Biochemist: What is the target, and where does the nanobody sit?

Structural biologist: It is CueR, a copper-responsive transcriptional regulator from Enterobacterales. The site is a helical surface with adjoining loops. None of these binders has been made or assayed, so structures and outcomes alike are predictions.

Biochemist: Here are the sequences, numbered sequentially rather than by an antibody scheme.

Target: MNISDVAKKTGLTSKAIRFYEEKGLVTPPLRSENGYRSYNQQHLDELTLLRQARQVGFNLEECRELIFLFNDPSPAQRRRETPDAGESRGN

Starting nanobody: EVQLVESGGGLVQPGGSLRLSCAASDYISSFNLMGWYRQAPGKGREFVAAILRNGGTLYADSVKGRFTISRDNSKNTVYLQMNSLRAEDTAVYYCAAVRERYVLTSYWGQGTQVTVSS

Structure prediction before any mutation:
């Protein structure tokens, strides 16, 4: 999915999408062989949440906090947080 | 050591209402943001609602107009008022918070079950 497709789906401009990437607010997109940005569903979900938050007046730091929590693997996600003793302790 | 404890879940008929509570073991004014997420069986986690320290709120489109997030600093409690409940609202609801001292740190409750069934 290219930046133009993401802009249409999220209601953001391509300029705004690049701005959020530059500020470290979203997971950076992958680059194709031609150097174009390539976005997946996770990027789309983050950008959609950012658009909604900005529309109601969240500033950039508040958006950063929101995205951090949105992407945080909670203790309830057993698949990713299965405590492997060696892995959890950094052995 | 912050603890978040959800309560107020239960069984309710479609069109009914529930009020969830999230009691914090620390002053809720110390958190930059608090919110609610939910997870239905066999599905990924879904954002529901958030409230900022300054009182600003955000809702997922699926709940906007039906759910209201609020807080009472004197009780160290955040609430989720859920009206016009539907079967698709059935999930475990989790309270969450974020605070930044030197780094961003997240806190999660253990969850409360909400079941909407006729």
């Amino acid at each position: 999915m290219n930046i133009s497709d993401v802009a249409k789906k999220t209601g953001l401009t391509s300029k705004a999408i690049r701005f959020y990437e530059e500020k470290g607010l979203v997971t950076p997109p992958l680059r194709s062989e031609n150097g174009y940005r390539s976005y997946n569903q996770q990027h789309l979900d983050e950008l959609t949440l950012l658009r909604q938050a900005r529309q109601v007046g969240f500033n950039l730091e508040e958006c950063r906090e929101l995205i951090f929590l949105f992407n945080d693997p909670s203790p309830a996600q057993r698949r990713r947080e299965t405590p492997d003793a060696g892995e959890s302790r950094g052995n | 050591e912050v603890q978040l404890v959800e309560s107020g879940g239960g069984l309710v008929q479609p069109g009914g209402s529930l009020r969830l509570s999230c009691a914090a073991s620390d002053y809720i004014s110390s958190f930059n943001l608090m919110g609610w997420y939910r997870q239905a069986p066999g599905k990924g986690r879904e954002f529901v609602a958030a409230i900022l320290r300054n009182g600003g709120t955000l809702y997922a489109d699926s709940v906007k107009g039906r759910f209201t997030i609020s807080r009472d600093n004197s009780k160290n409690t955040v609430y989720l008022q859920m009206n016009s409940l539907r079967a698709e609202d059935t999930a475990v609801y989790y309270c969450a918070a974020v605070r930044e001292r030197y780094v961003l740190t997240s806190y999660w409750g253990q969850g409360t079950q909400v079941t909407v069934s006729s």

Do Leu33→Ile in CDR1 and Ser106→Asp in CDR3 gain or lose affinity?

Structural biologist: They lose predicted affinity. Ile33 keeps its contact with the target's Leu66, but Asp106 replaces a hydrogen bond to the target's Asp72 with a nearby like charge, which probably repels. We keep the starting design.

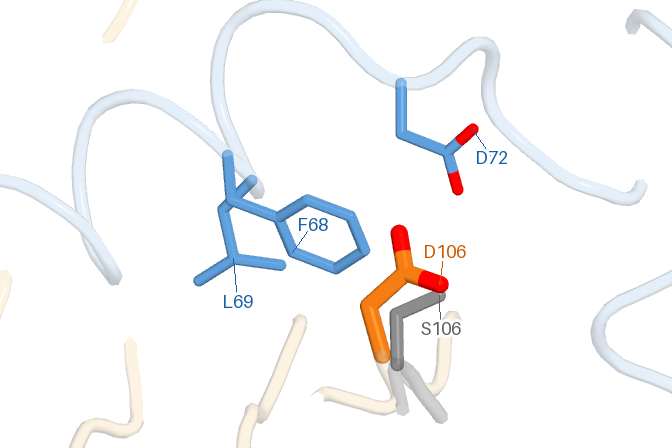
Ser106→Asp near the target's Phe68, Leu69 and Asp72, with the old side chain gray, the new one orange and target residues blue. Dashes in these pictures mark polar contacts in a single prediction; the text counts only contacts that most of the models share.

Biochemist: Do Val98→Ser and Ser106→Lys, both in CDR3, improve binding, or are they a liability?

Structural biologist: They improve predicted binding. Val98 only rested against the target's Glu65 and Phe68, whereas serine hydrogen-bonds to Glu65. Lys106 gives up the bond to the target's Asp72, but lies along Phe68 and Leu69 and bonds to the Phe68 backbone. The pose shifts, taking the binder's Glu100 away from two target glutamates. Both changes plausibly suit this acidic surface, and this becomes the working design.

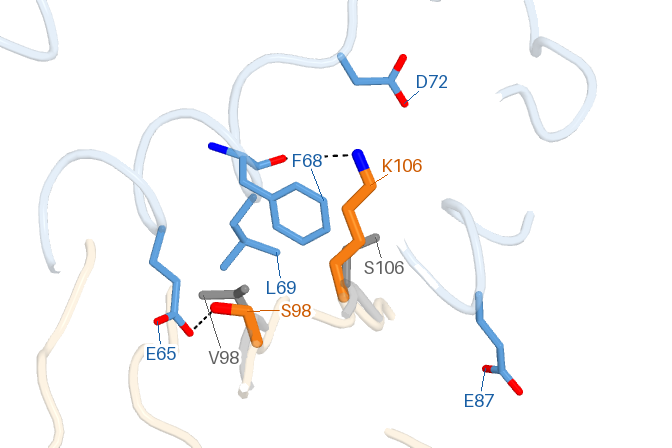
Val98→Ser and Ser106→Lys beside the target's Glu65, Phe68, Leu69 and Asp72.

Biochemist: Does Leu33→Thr with Leu58→Trp in CDR2 make it stick better?

Structural biologist: No, predicted binding is far worse, with no reliable pose. Leu33 covered the target's Glu65, Leu66 and Leu69, while Leu58 nestled among its Gln52, Ala53, Phe58 and Leu66. Threonine may offer too little hydrophobic surface, or tryptophan too much bulk.

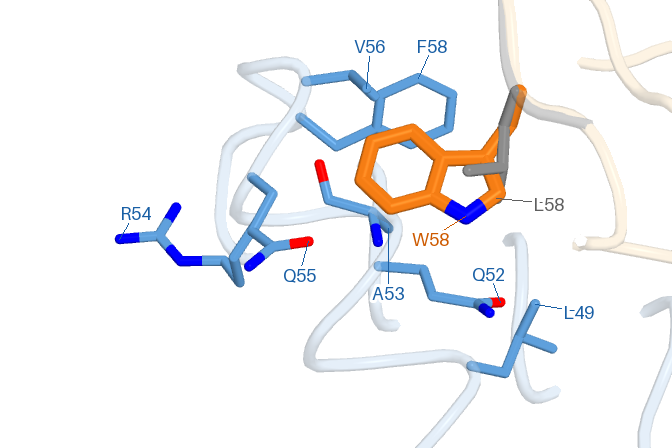
Leu58→Trp laid onto the earlier pose, near the target's Gln52, Ala53 and Phe58.

Biochemist: What happens to affinity with Ser29→Leu in CDR1, Gly56→Arg in CDR2 and Thr105→Tyr in CDR3?

Structural biologist: Predicted affinity is roughly conserved. Arg56 adds a hydrogen bond to the target's Val56 backbone and lies against its Gly57 and Phe58, but the binder's positions 29 and 105 make little contact before or after. The extra contacts bring no clear gain, so the working design stands.

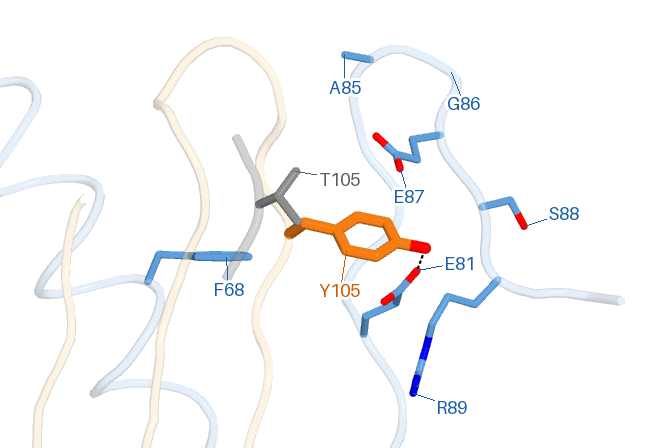
Thr105→Tyr near the target's Phe68, Ala85 and Glu87.

Biochemist: Are Leu58→Ala, Ser98→Arg and Tyr107→Val an improvement or a liability?

Structural biologist: A severe predicted liability, leaving no dependable pose. Alanine probably underfills the space Leu58 occupied, and arginine may not fit where serine bonded to the target's Glu65. Tyr107, in CDR3, only grazed the target's Leu69. The blame can't be divided.

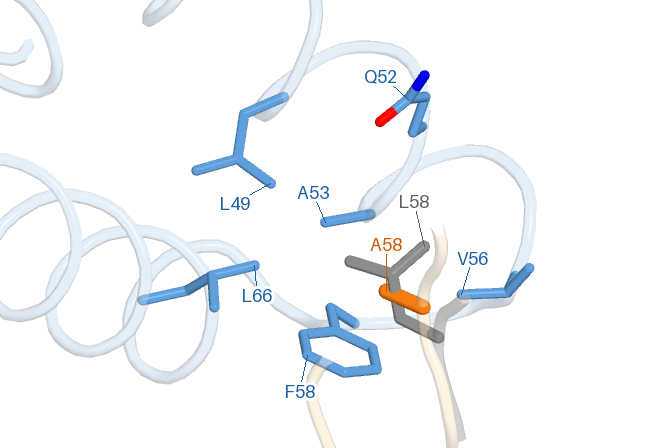
Leu58→Ala near the target's Ala53, Val56, Phe58 and Leu66.

Biochemist: Does it hold on better with Ala50→Ser in CDR2 and Thr105→Ile?

Structural biologist: No, it is predicted to bind far worse. Ala50 sat against the target's Phe70, and serine loses that contact as the pose shifts. A hydroxyl may be unwelcome in this hydrophobic spot. The binder's residue 105 stays peripheral.

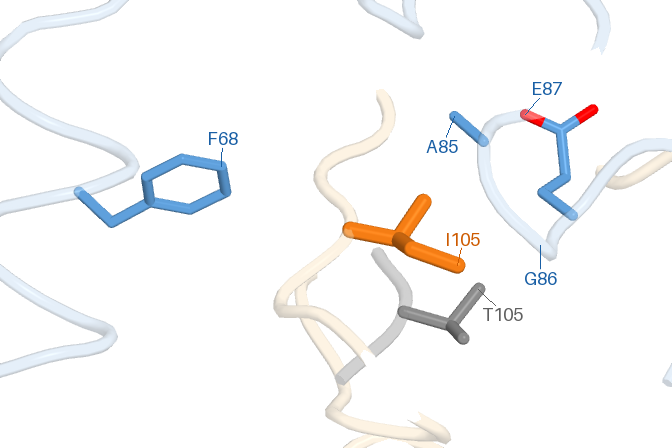
Thr105→Ile near the target's Phe68 and Glu87.

Biochemist: Is affinity gained or lost with Leu33→Phe and Tyr107→Arg?

Structural biologist: The predicted loss is large. Phe33 keeps leucine's partners and also reaches the target's Phe58, but the binder's Leu58 comes away from both that residue and the target's Leu66. The ring may crowd its neighbors. Arg107 makes no lasting contact.

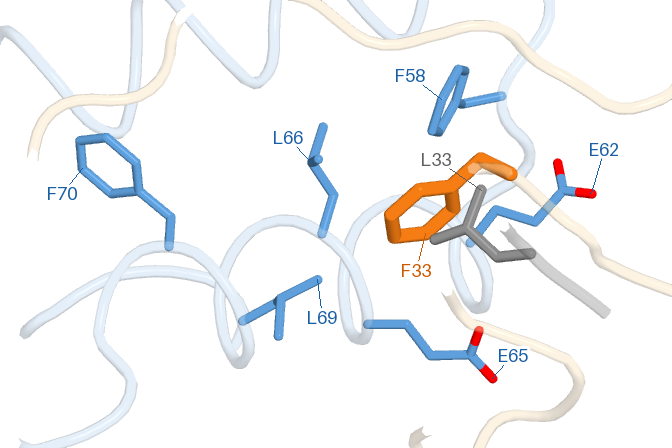
Leu33→Phe among the target's Phe58, Glu65, Leu66 and Leu69.

Biochemist: Do Gly56→Arg, Leu58→Val and Thr105→Tyr help or hurt?

Structural biologist: They help predicted binding, and all three enter the working design. Val58 keeps leucine's contacts and adds the target's Val56, whose backbone again bonds to Arg56. Tyr105 has no steady partner. The pose shifts, and the binder's framework Asp61 forms a salt bridge with the target's Arg51. The arginine and tyrosine were neutral alongside Ser29→Leu, so I suspect the shorter valine lets the binder settle better.

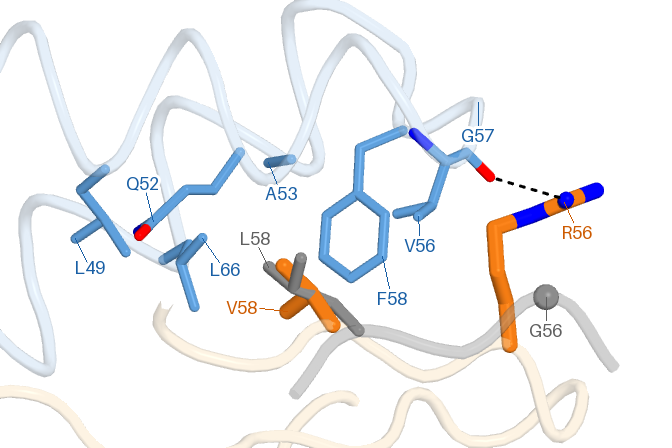
Leu58→Val and Gly56→Arg beside the target's Ala53, Val56, Gly57 and Phe58.

Biochemist: Do Leu33→Ile and Tyr105→Phe tighten binding?

Structural biologist: No, they weaken it in the prediction. Ile33 touches the target's Phe58 instead of Glu65, Leu66 and Leu69, and the binder's Arg56 loses its hydrogen bond. Neither ring at 105 makes steady contact, so isoleucine's different branching is the likelier cause.

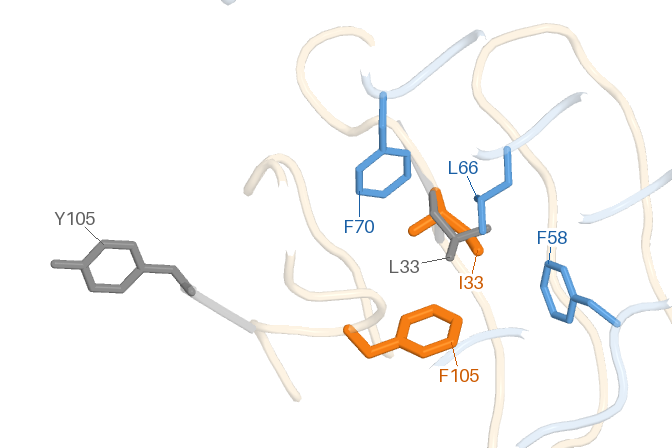
Leu33→Ile and Tyr105→Phe, with the old binder laid onto the new pose and the target's Phe58, Leu66 and Phe70 drawn.

Biochemist: How does affinity respond to Leu52→Val and Tyr59→Gln, both in CDR2?

Structural biologist: It is predicted to fall. Leu52 spanned the target's Phe58 and Glu62, while valine reaches only Phe58, so length may matter here. Either residue at the binder's position 59 just brushes the target's Gln52.

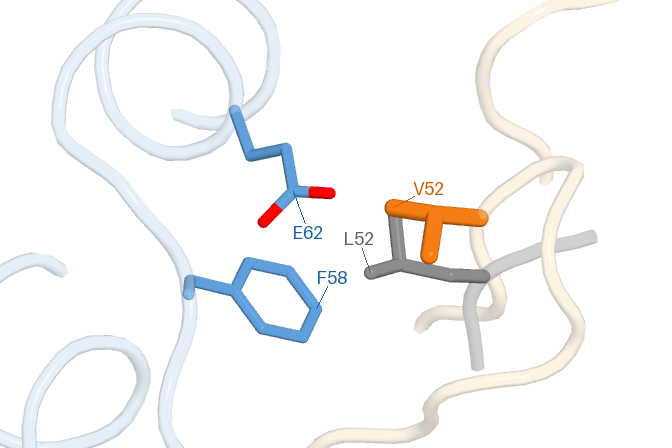
Leu52→Val near the target's Phe58 and Glu62.

Biochemist: Is Leu33→Phe with Tyr59→Ala an asset or a liability?

Structural biologist: A major predicted liability, with no convincing pose. Phenylalanine may again be too bulky for leucine's place against the target's Leu66 and Leu69, though removing the binder's Tyr59 ring could also matter.

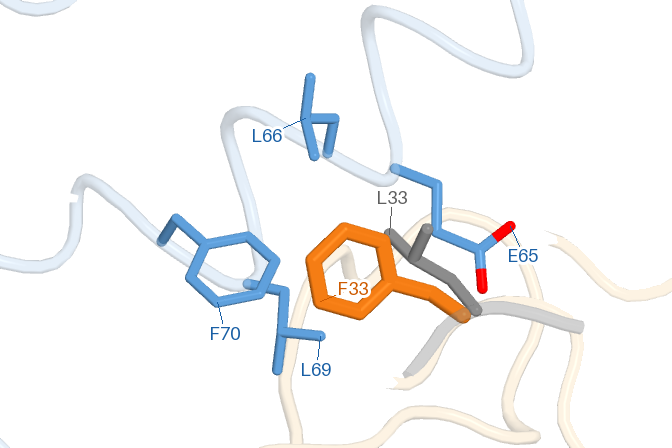
Leu33→Phe laid onto the earlier pose, near the target's Glu65, Leu66, Leu69 and Phe70.

Biochemist: Would Val58→Phe with Val103→Trp in CDR3 stick better?

Structural biologist: No, expected binding is much worse. The new phenylalanine keeps valine's partners and adds the target's Leu49, but the pose moves and the binder's Asp61 leaves the target's Gln52. Position 103 stays clear of the target. Excess bulk at 58 would also fit the earlier tryptophan result.

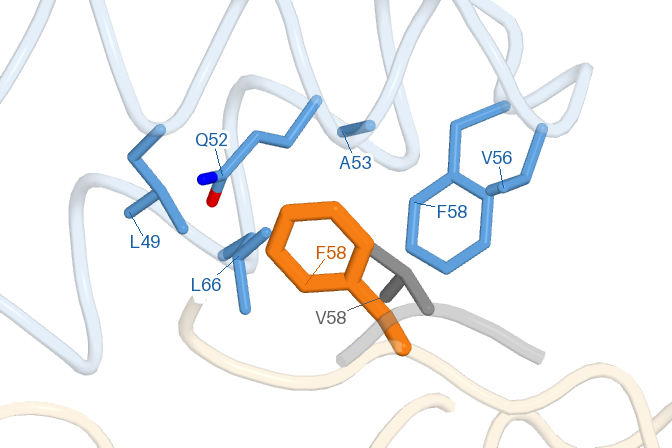
Val58→Phe among the target's Leu49, Gln52, Ala53, Val56, Phe58 and Leu66.

Biochemist: Do Ser29→Leu and Tyr102→Glu in CDR3 raise or lower affinity?

Structural biologist: They raise predicted affinity, and both join the working design. Neither position steadily touches the target before or after. The binder's Leu104 regains contact with the target's Glu65, but the contacts don't really explain the gain.

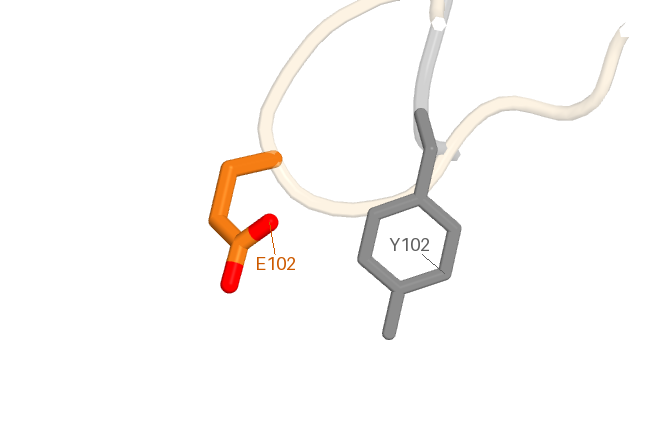
Tyr102→Glu, with the old binder laid onto the new pose and no target residue close enough to draw.

Biochemist: Do Ala50→Val, Tyr105→Thr and Tyr107→Trp benefit binding or harm it?

Structural biologist: They harm predicted binding badly. By now the binder's Tyr105 rests on the target's Ala85, and Tyr107 on its Gly86 and Glu87; their replacements lose those contacts. Val50 keeps the target's Phe70 and adds Leu66, which the binder's Val58 loses, perhaps through crowding.

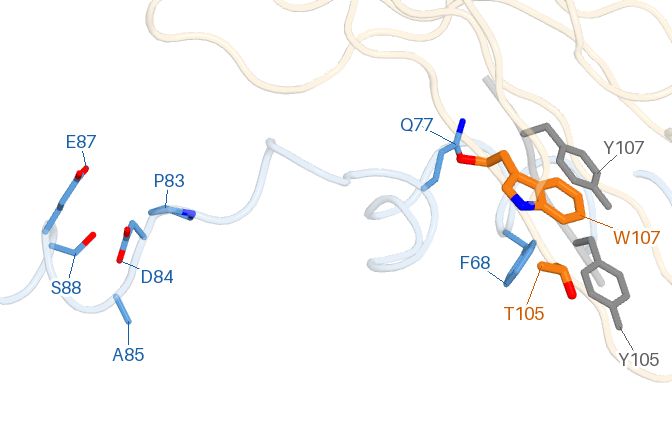
Tyr105→Thr and Tyr107→Trp near the target's Phe68, Ala85 and Glu87.

Biochemist: Is the grip better with Arg56→Gly, Tyr105→Phe and Lys106→Ser?

Structural biologist: No, the prediction is far worse and yields no trustworthy pose. Glycine removes the arginine that bonded to the target's Val56 backbone, Phe105 lacks tyrosine's hydroxyl, and serine cannot make the salt bridge that Lys106 now has with the target's Asp72. Any could contribute.

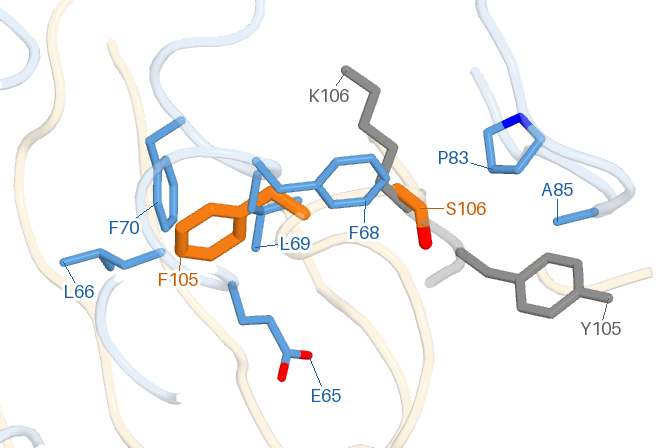
Tyr105→Phe and Lys106→Ser laid onto the earlier pose, near the target's Phe68, Leu69 and Ala85.

Biochemist: Do Leu33→Ile, Val58→Leu and Lys106→Ser gain or lose affinity?

Structural biologist: They lose a great deal of predicted affinity. Ile33 keeps leucine's contacts this time, but Leu58 misses the target's Val56 and Leu66, and Ser106 trades the salt bridge to the target's Asp72 for a hydrogen bond. In the shifted pose, the binder's Phe47 and Ala50 come off the target's Phe70.

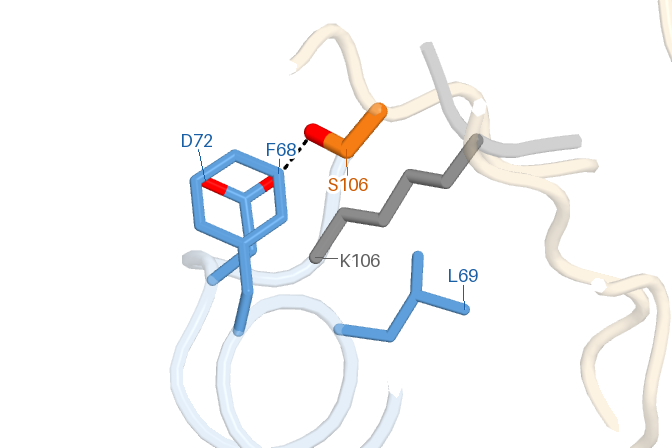
Lys106→Ser beside the target's Phe68, Leu69 and Asp72.

Biochemist: Which design is best overall?

Structural biologist: The one carrying Ser29→Leu, Gly56→Arg, Leu58→Val, Val98→Ser, Tyr102→Glu, Thr105→Tyr and Ser106→Lys. It is predicted to bind far better than the starting nanobody, with a confidently modelled interface.

Final sequence: EVQLVESGGGLVQPGGSLRLSCAASDYILSFNLMGWYRQAPGKGREFVAAILRNGRTVYADSVKGRFTISRDNSKNTVYLQMNSLRAEDTAVYYCAASREREVLYKYWGQGTQVTVSS

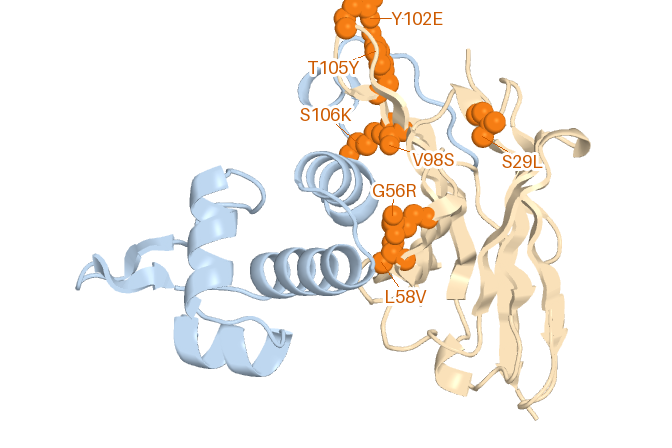
The whole final complex, with the target pale blue, the binder pale orange and side chains that differ from the start as orange spheres.

Biochemist: So what does this target want from a binder?

Structural biologist: The predictions favor modestly sized hydrophobic side chains over the target's Phe58, Leu66, Leu69 and Phe70: the binder's Leu33, Ala50, Leu52 and Val58, supported by framework Tyr37 and Phe47. Around them they favor matched polar groups: the binder's Asn32 and Ser98 for the target's Glu65, Lys106 for its Asp72, Asp61 for its Arg51, and Arg56 for its Val56 backbone. The binder's Tyr105 and Tyr107 rest on the target's loop from Ala85 to Glu87.

They disfavor aromatic bulk at the binder's positions 33 and 58, an acid at 106, and replacing Leu33 or Ala50 with any of the residues tried. Since changes always came in groups, each of these preferences is an inference.